Side-chain swaps in a nanobody modelled against a bacterial transposase

The target is a bacterial transposase with the sequence: MEREAILAVCNKEAYQSLPPTQIVPLLADDGVYLASESSFYRVLKAADQLHHQGKAQAPKVMSKPAAHCATAANQLWSWDITFLASTVVGLFYRLYLVMDIYSRKIVGWEIHDNESASHAAQLIREACLAEGVGESGLVLHSDNGSPMKGATTLATLQRLGVVPSFSRPSVSNDNPYSESLFGTMKYTPAFPSRPFGSLSEAREWVHGFVHWYNERHRHSAIQFVTPAERHRGDDGAVLAKRKTVYEQANRSTHGAGVELSEIGNRLMKCG

The starting nanobody, numbered sequentially along its chain, is: EVQLVESGGGLVQAGGSLRLSCVASGIIPSDGFMAWYRQPPGNERDWVATIFGGITFYADSVKGRFTVSRDNAKNTLYLQMNSLEPEDTATYYCWDFDKMIWGQGTLVTVSS

Modelled complex:
């Protein structure tokens, strides 16, 4: 009965390409609970139907910035650059991304054909304007080797009242928030295999990706709500609805499995 | 099991038009996040167009000539291709961002 129901759901067109970590919250959002994530994995493994999304990534042990966690949107942002191939050998477009650490929402991005402190400064100014961040104590984190340390960028941050934060010198120059985001983008099967033909084309594609990421991606680090839901403060209602579904299922099935309230009540903190 | 099926490809003369269809085996939400890609012979897969909600995006090479649309009642994604050029010759695929699946593809050949 339970095994058959799990397989039927997992084999439905809406779910067959999704892992149980995505399926269980999706069902709960519709008021449905069939089984724990563990039960889904066990049944799928026994039926040899376990699926992986995109390319698999091993968990990485990452250092945290000195400011450990945000408790609300627009307290702590992470900034980084990644490279996108162009049709000219040796020339890369630079995708600048600013992400809110609390919500994982991409709050600003831009693509240029070079790196400069002025590009970083302009992006941060525009992101602050769009988010309505005025007088704040907003912290902007970047890795130790970032162009964010340029005089133009630091002057702009000072003028905006934004506090810069950098990875400690004794830690490898990685930004775990940016690394995770860039991995999500580049390892999706739909990431174009051929280089972008222009900045304009790259911007059009990245615009679509950013919208999907913010509005549709159920992010593991934030209990599988979307970044936009969490950024707006709507995540509490989503999680409360899921908790109710899980608790009703637990009462109905006495001894059926894992304690469900722990899953529905936990808010994932930074990293 | 294949969940997306493209059709409407074929041979067409330069300057001609074709409409491709991608039929989903399930319901595409009205705000579904769908795209068209193409793979020219012997080349890598290129992005063509994306649609979500009422918003559309296009690669530079097709902007103004191609239109992506959807008919939710028929569970179908369309690509209207006008003013076709030989460089548009490719196998065309639809992609569903939410389900992370590809269709099987439909071949378009544009003769000079």

Every structure described here, and every gain, loss or lack of change in binding, is estimated by computation rather than measured.

Trial 1 makes the swap D98->S in the binder's CDR3 and is predicted to weaken binding greatly. In the starting design, which serves as the reference until a variant improves on it, D98 forms a salt bridge with target R216. Serine is polar but uncharged, so loss of the ion pair is the likely cause. The variant cannot be placed on the target reliably, and the swap is dropped.

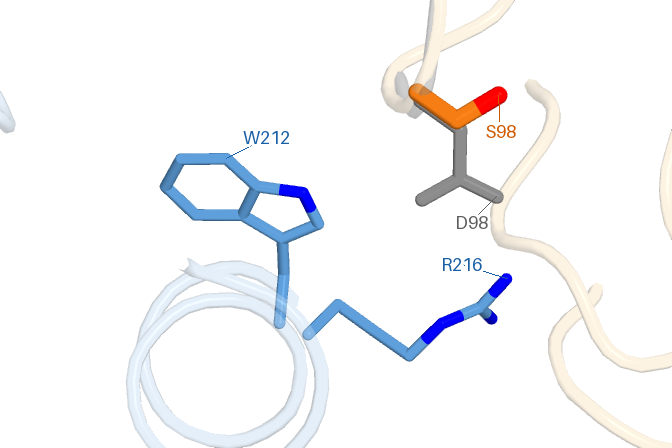
The D98->S swap beside target W212 and R216, with the old side chain in gray, the new one in orange and target residues in blue. Throughout, dashed lines are the polar contacts of just the one model drawn; the text goes by what most predictions agree on, which may be fewer bonds.

Trial 2 applies F33->N/A59->V, in CDR1 and CDR2, and the modelled interaction gets much weaker. Binder F33 lies against G208, H211 and W212 on a target helix, whereas A59 only grazes target E201. The variant has no dependable pose. A small polar amide probably suits the helix surface poorly, although the two swaps cannot be judged separately. Neither is kept.

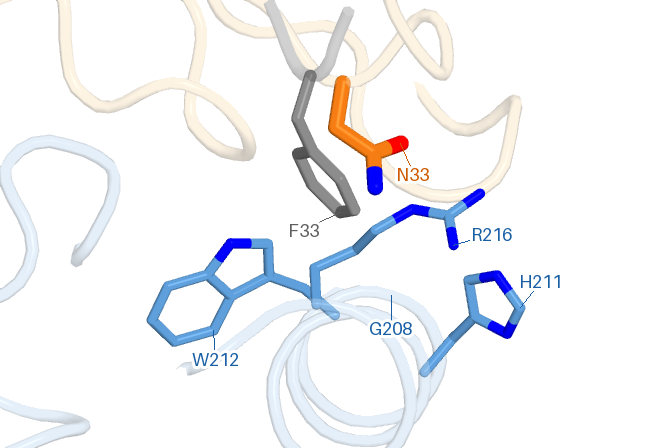
The F33->N swap with target G208, H211, W212 and R216.

In trial 3, the CDR3 pair F97->W/D98->G is predicted to weaken binding sharply. The reference rests F97 on target A190 and pairs D98 with target R216; the variant's contacts are uncertain. Glycine removes the charge and may loosen the loop. Because losing D98 alone is already costly, the result says little about tryptophan at position 97. The reference stands.

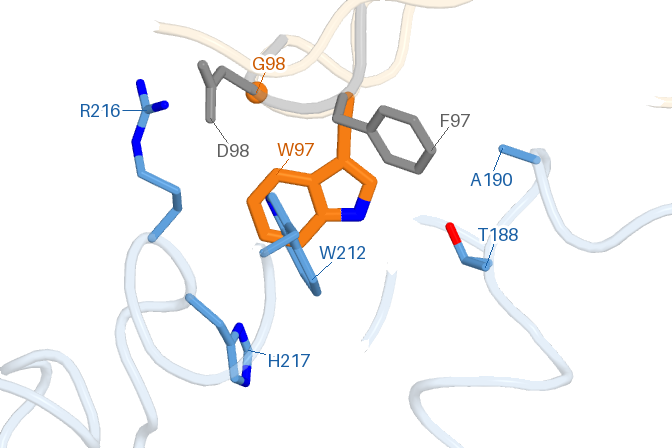
The F97->W/D98->G swaps with target T188, A190, W212, R216 and H217.

Trial 4 tests G26->Y/D98->M, and predicted binding is far weaker. Binder G26, in CDR1, makes a backbone hydrogen bond to target E13, which a bulky residue could disturb by changing the loop's shape. Methionine, meanwhile, cannot form the salt bridge to target R216, and that loss could be enough to explain the result. No reliable complex emerges, and both swaps are discarded.

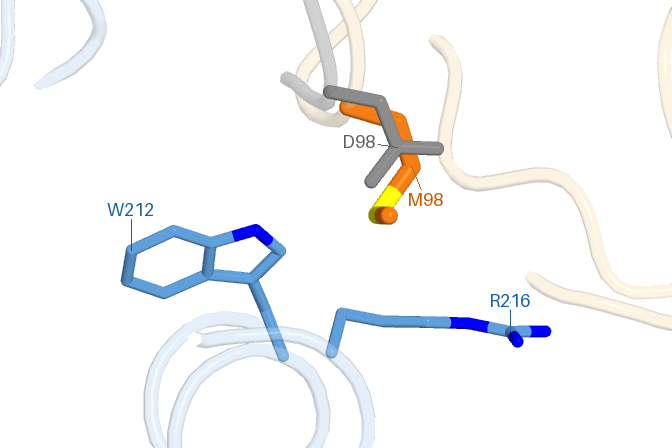
The D98->M swap with target W212 and R216.

With F52->V/F97->Y in trial 5, the modelled interaction gets weaker. Binder F52, in CDR2, touches target H211, and binder F97 touches target A190. Valine shortens the reach of the first position, while tyrosine adds a hydroxyl to the second that would need a partner if buried. Either could be responsible, and the variant's placement is too uncertain to decide. The reference is unchanged.

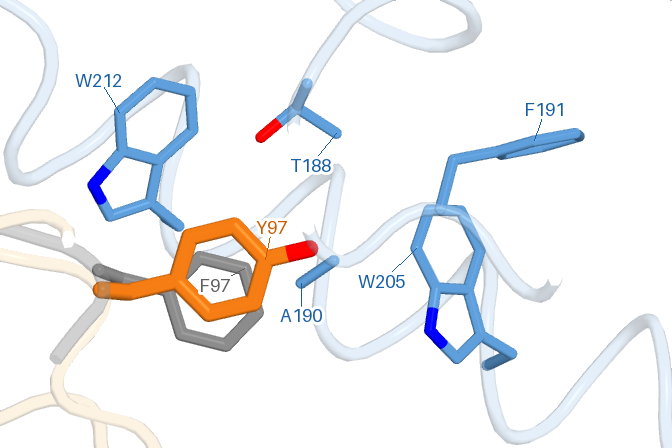
The F97->Y swap with target T188, A190, F191, W205 and W212.

Trial 6, F33->Y/F57->Y, is predicted to weaken binding by a wide margin. Both phenylalanines sit on the same target helix, F33 over G208, H211 and W212, and F57, from CDR2, over E204, H207 and G208. Each swap adds only a hydroxyl, suggesting that at least one site has little tolerance for extra size or polarity. There is no trustworthy pose to show which, and the pair is set aside.

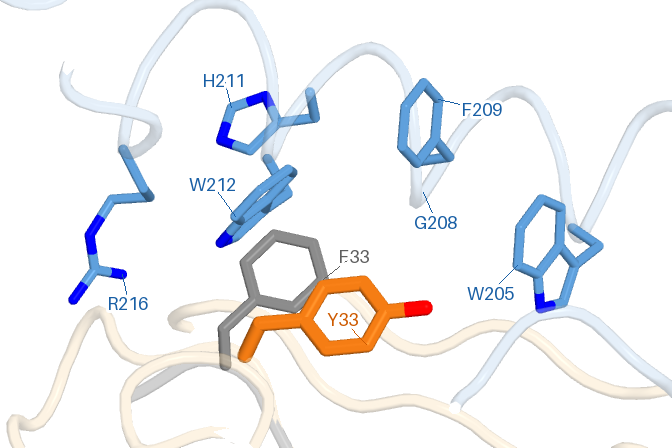
The F33->Y swap with target W205, G208, F209, H211, W212 and R216.

Trial 7 introduces W95->A/I101->V in CDR3, and the computed interaction becomes far weaker. Binder W95 covers P189 and A190 in a target loop, while I101 only brushes target S17. Aromatic rings stack well on proline, so removing the indole is the more plausible cause, though it is not tested alone and the new contacts are unresolved. Neither swap is retained.

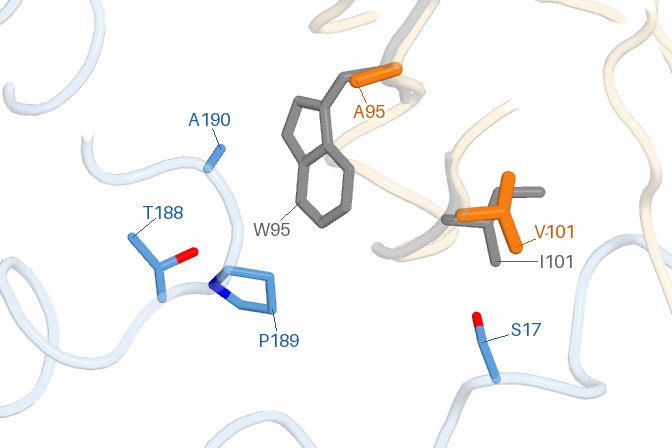
The W95->A/I101->V swaps with target S17, T188, P189 and A190.

In trial 8, the single swap F33->K is predicted to weaken binding severely. The ring that meets target G208, H211 and W212 gives way to a flexible, positively charged chain, and the model finds no convincing arrangement. Burying a charge there, close to target R216, is probably unfavorable. Together with trials 2 and 6, this suggests that position 33 prefers a nonpolar side chain. The starting design remains the reference.

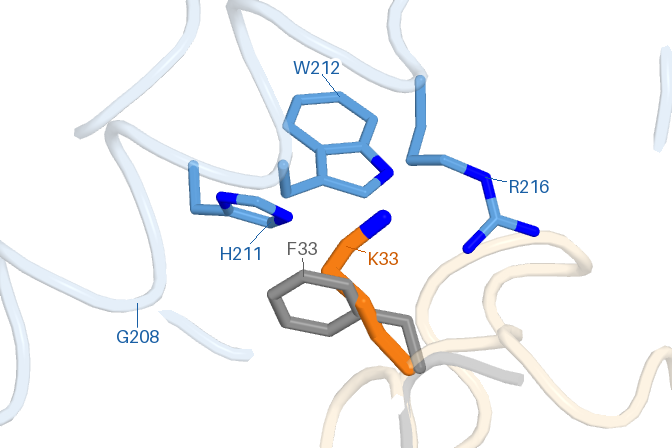
The F33->K swap with target G208, H211, W212 and R216.

Trial 9 combines F33->V/F97->W, and the modelled interaction gets much stronger. Binder V33 keeps only the contact with target H211. Where F97 meets just target A190, W97 reaches target T188, W205, G208 and F209, spanning the loop and the helix. Elsewhere, binder M100 moves from target P189 to W212, and binder D31 loses its backbone hydrogen bond to target R216.

One reading is that valine stays nonpolar while freeing room for the larger indole to settle among the target's aromatic residues, but neither swap is tested alone. Unlike trial 3, which also contains W97, this variant preserves D98. It becomes the reference, and both swaps are carried forward.

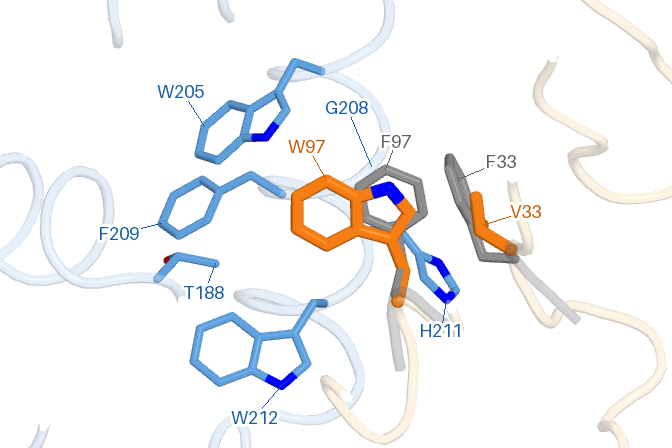
The F33->V/F97->W swaps with target T188, W205, G208, F209, H211 and W212.

Trial 10 makes the swap D98->L, which is predicted to weaken binding greatly. In the new reference, D98 hydrogen bonds to target H211 and lies against target R216, retaining the salt bridge. Leucine has a similar branched shape but can make neither polar interaction, and the variant lacks a reliable pose. Shape alone evidently does not replace the carboxylate, so D98 stays.

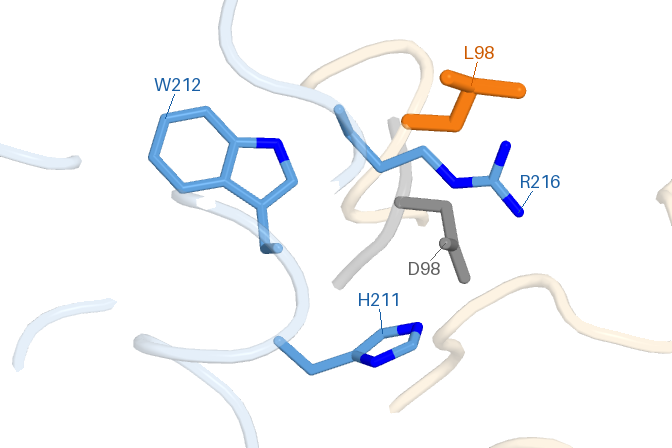
The D98->L swap with target H211, W212 and R216.

In trial 11, V33->I/F52->L leaves predicted binding about the same. Binder I33 adds target W212 to the contact with H211, while L52 keeps H211 but gives up target H207. Binder D31 and W97 gain backbone hydrogen bonds to target R216 and W212, respectively, and binder K63 gains a salt bridge to target E204. These additions bring no clear benefit, so the contacts do not fully explain the result. The aliphatic pair appears tolerated but is not adopted.

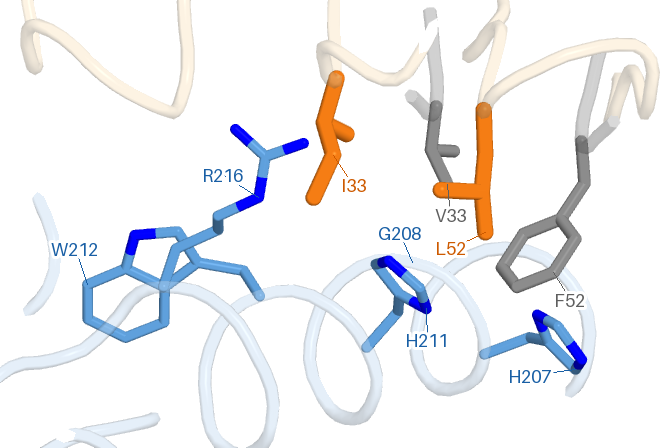
The V33->I/F52->L swaps with target H207, G208, H211, W212 and R216.

Trial 12 tests F52->S and is predicted to strengthen binding. The phenyl ring leans on target H207 and H211; serine leaves H207 but still touches H211 and now hydrogen bonds to it. In the binder framework, D60 gains a backbone hydrogen bond to target E201, K63 pairs with target E204, and W47 loses contact with E201. A hydroxyl is a good partner for histidine, which may explain the gain, along with the framework adjustments. The reference now carries V33, S52 and W97.

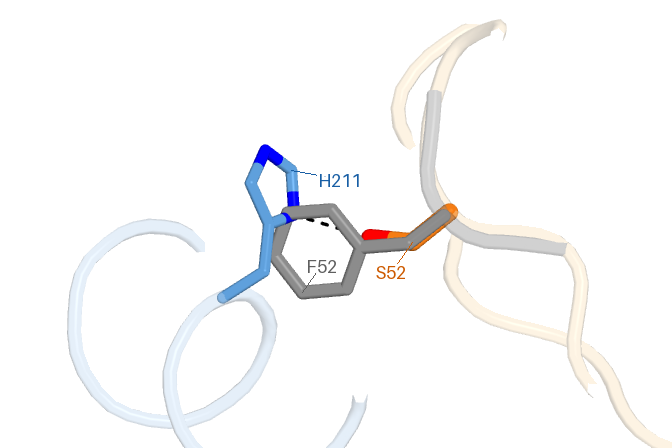
The F52->S swap with target H211.

With F57->Y/D98->N in trial 13, the modelled interaction gets far weaker. Binder F57 lies along target E204, H207 and G208, and D98 is paired with target R216; the variant's own contacts cannot be assigned. Asparagine nearly matches aspartate in size but is neutral, again pointing to charge. Tyrosine at position 57 may also contribute, as it appears in trial 6 too. Both swaps are dropped.

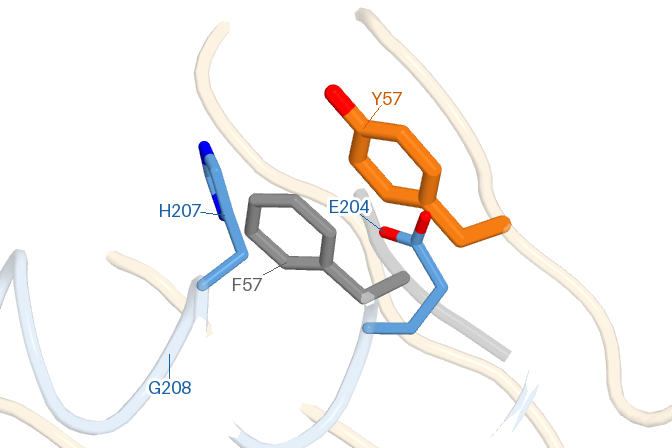
The F57->Y swap with target E204, H207 and G208.

Trial 14 applies S52->F/G53->D in CDR2, and the modelled interaction gets stronger. The restored F52 gives up serine's hydrogen bond and sits on target G208 and H211, rather than H207 and H211 as before. Binder G53 has no persistent target contact, and D53 only skims H211. Binder D31 gains a backbone hydrogen bond to target H211 and contact with R216, while binder V33 gains contact with target G208 and F57 loses it.

Since serine outperforms phenylalanine when position 53 is glycine, the aspartate probably matters, perhaps by reshaping the loop; its marginal direct contact does not explain the gain. Both swaps are kept.

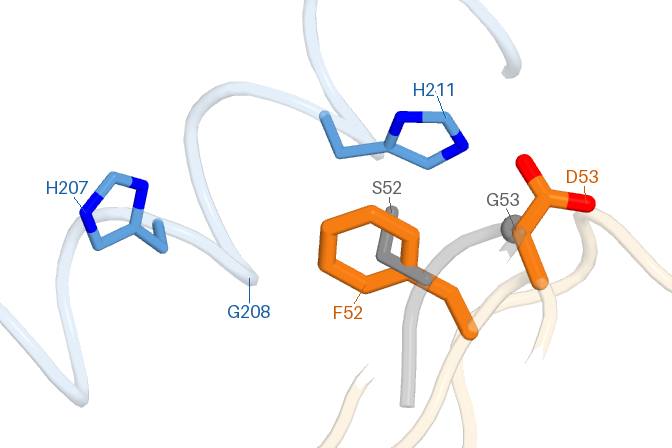
The S52->F/G53->D swaps with target H207, G208 and H211.

The best design overall is that of trial 14, which differs from the start by F33->V/G53->D/F97->W. Its interface is modelled with confidence, and it is predicted to bind much more strongly than the starting nanobody. Its sequence is: EVQLVESGGGLVQAGGSLRLSCVASGIIPSDGVMAWYRQPPGNERDWVATIFDGITFYADSVKGRFTVSRDNAKNTLYLQMNSLEPEDTATYYCWDWDKMIWGQGTLVTVSS

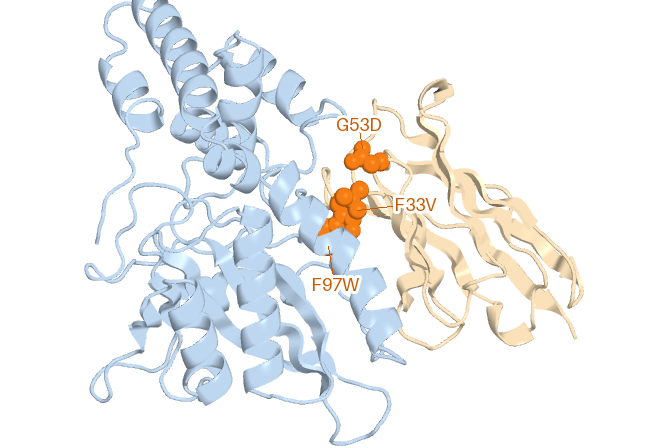
The whole final complex, with the target in pale blue, the binder in pale orange and the side chains changed by F33->V/G53->D/F97->W as orange spheres.

The predictions favor a binder that covers the target helix from E201 to R216 and the loop around P189 and A190, with a nonpolar center and charge pairs at the edges. The clearest preference is for aspartate at binder position 98, opposite target R216. At the center, they favor W95 on the target loop and W97 against target W205, F209 and W212, combined with an aliphatic residue such as valine at position 33. Position 52 depends on its neighbor: serine is preferred to phenylalanine beside G53, but F52 with D53 does best. Binder F57 and the framework residues Y37 and W47 extend the aromatic surface, while D46 and K63 pair with target R194 and E204, although these framework positions are untested.

The predictions argue against removing the charge at binder position 98 or placing lysine at 33. Less firmly, because the evidence comes from paired swaps, they also disfavor asparagine or tyrosine at 33, tyrosine at 57, V52 together with Y97, and cutting W95 back to a small side chain.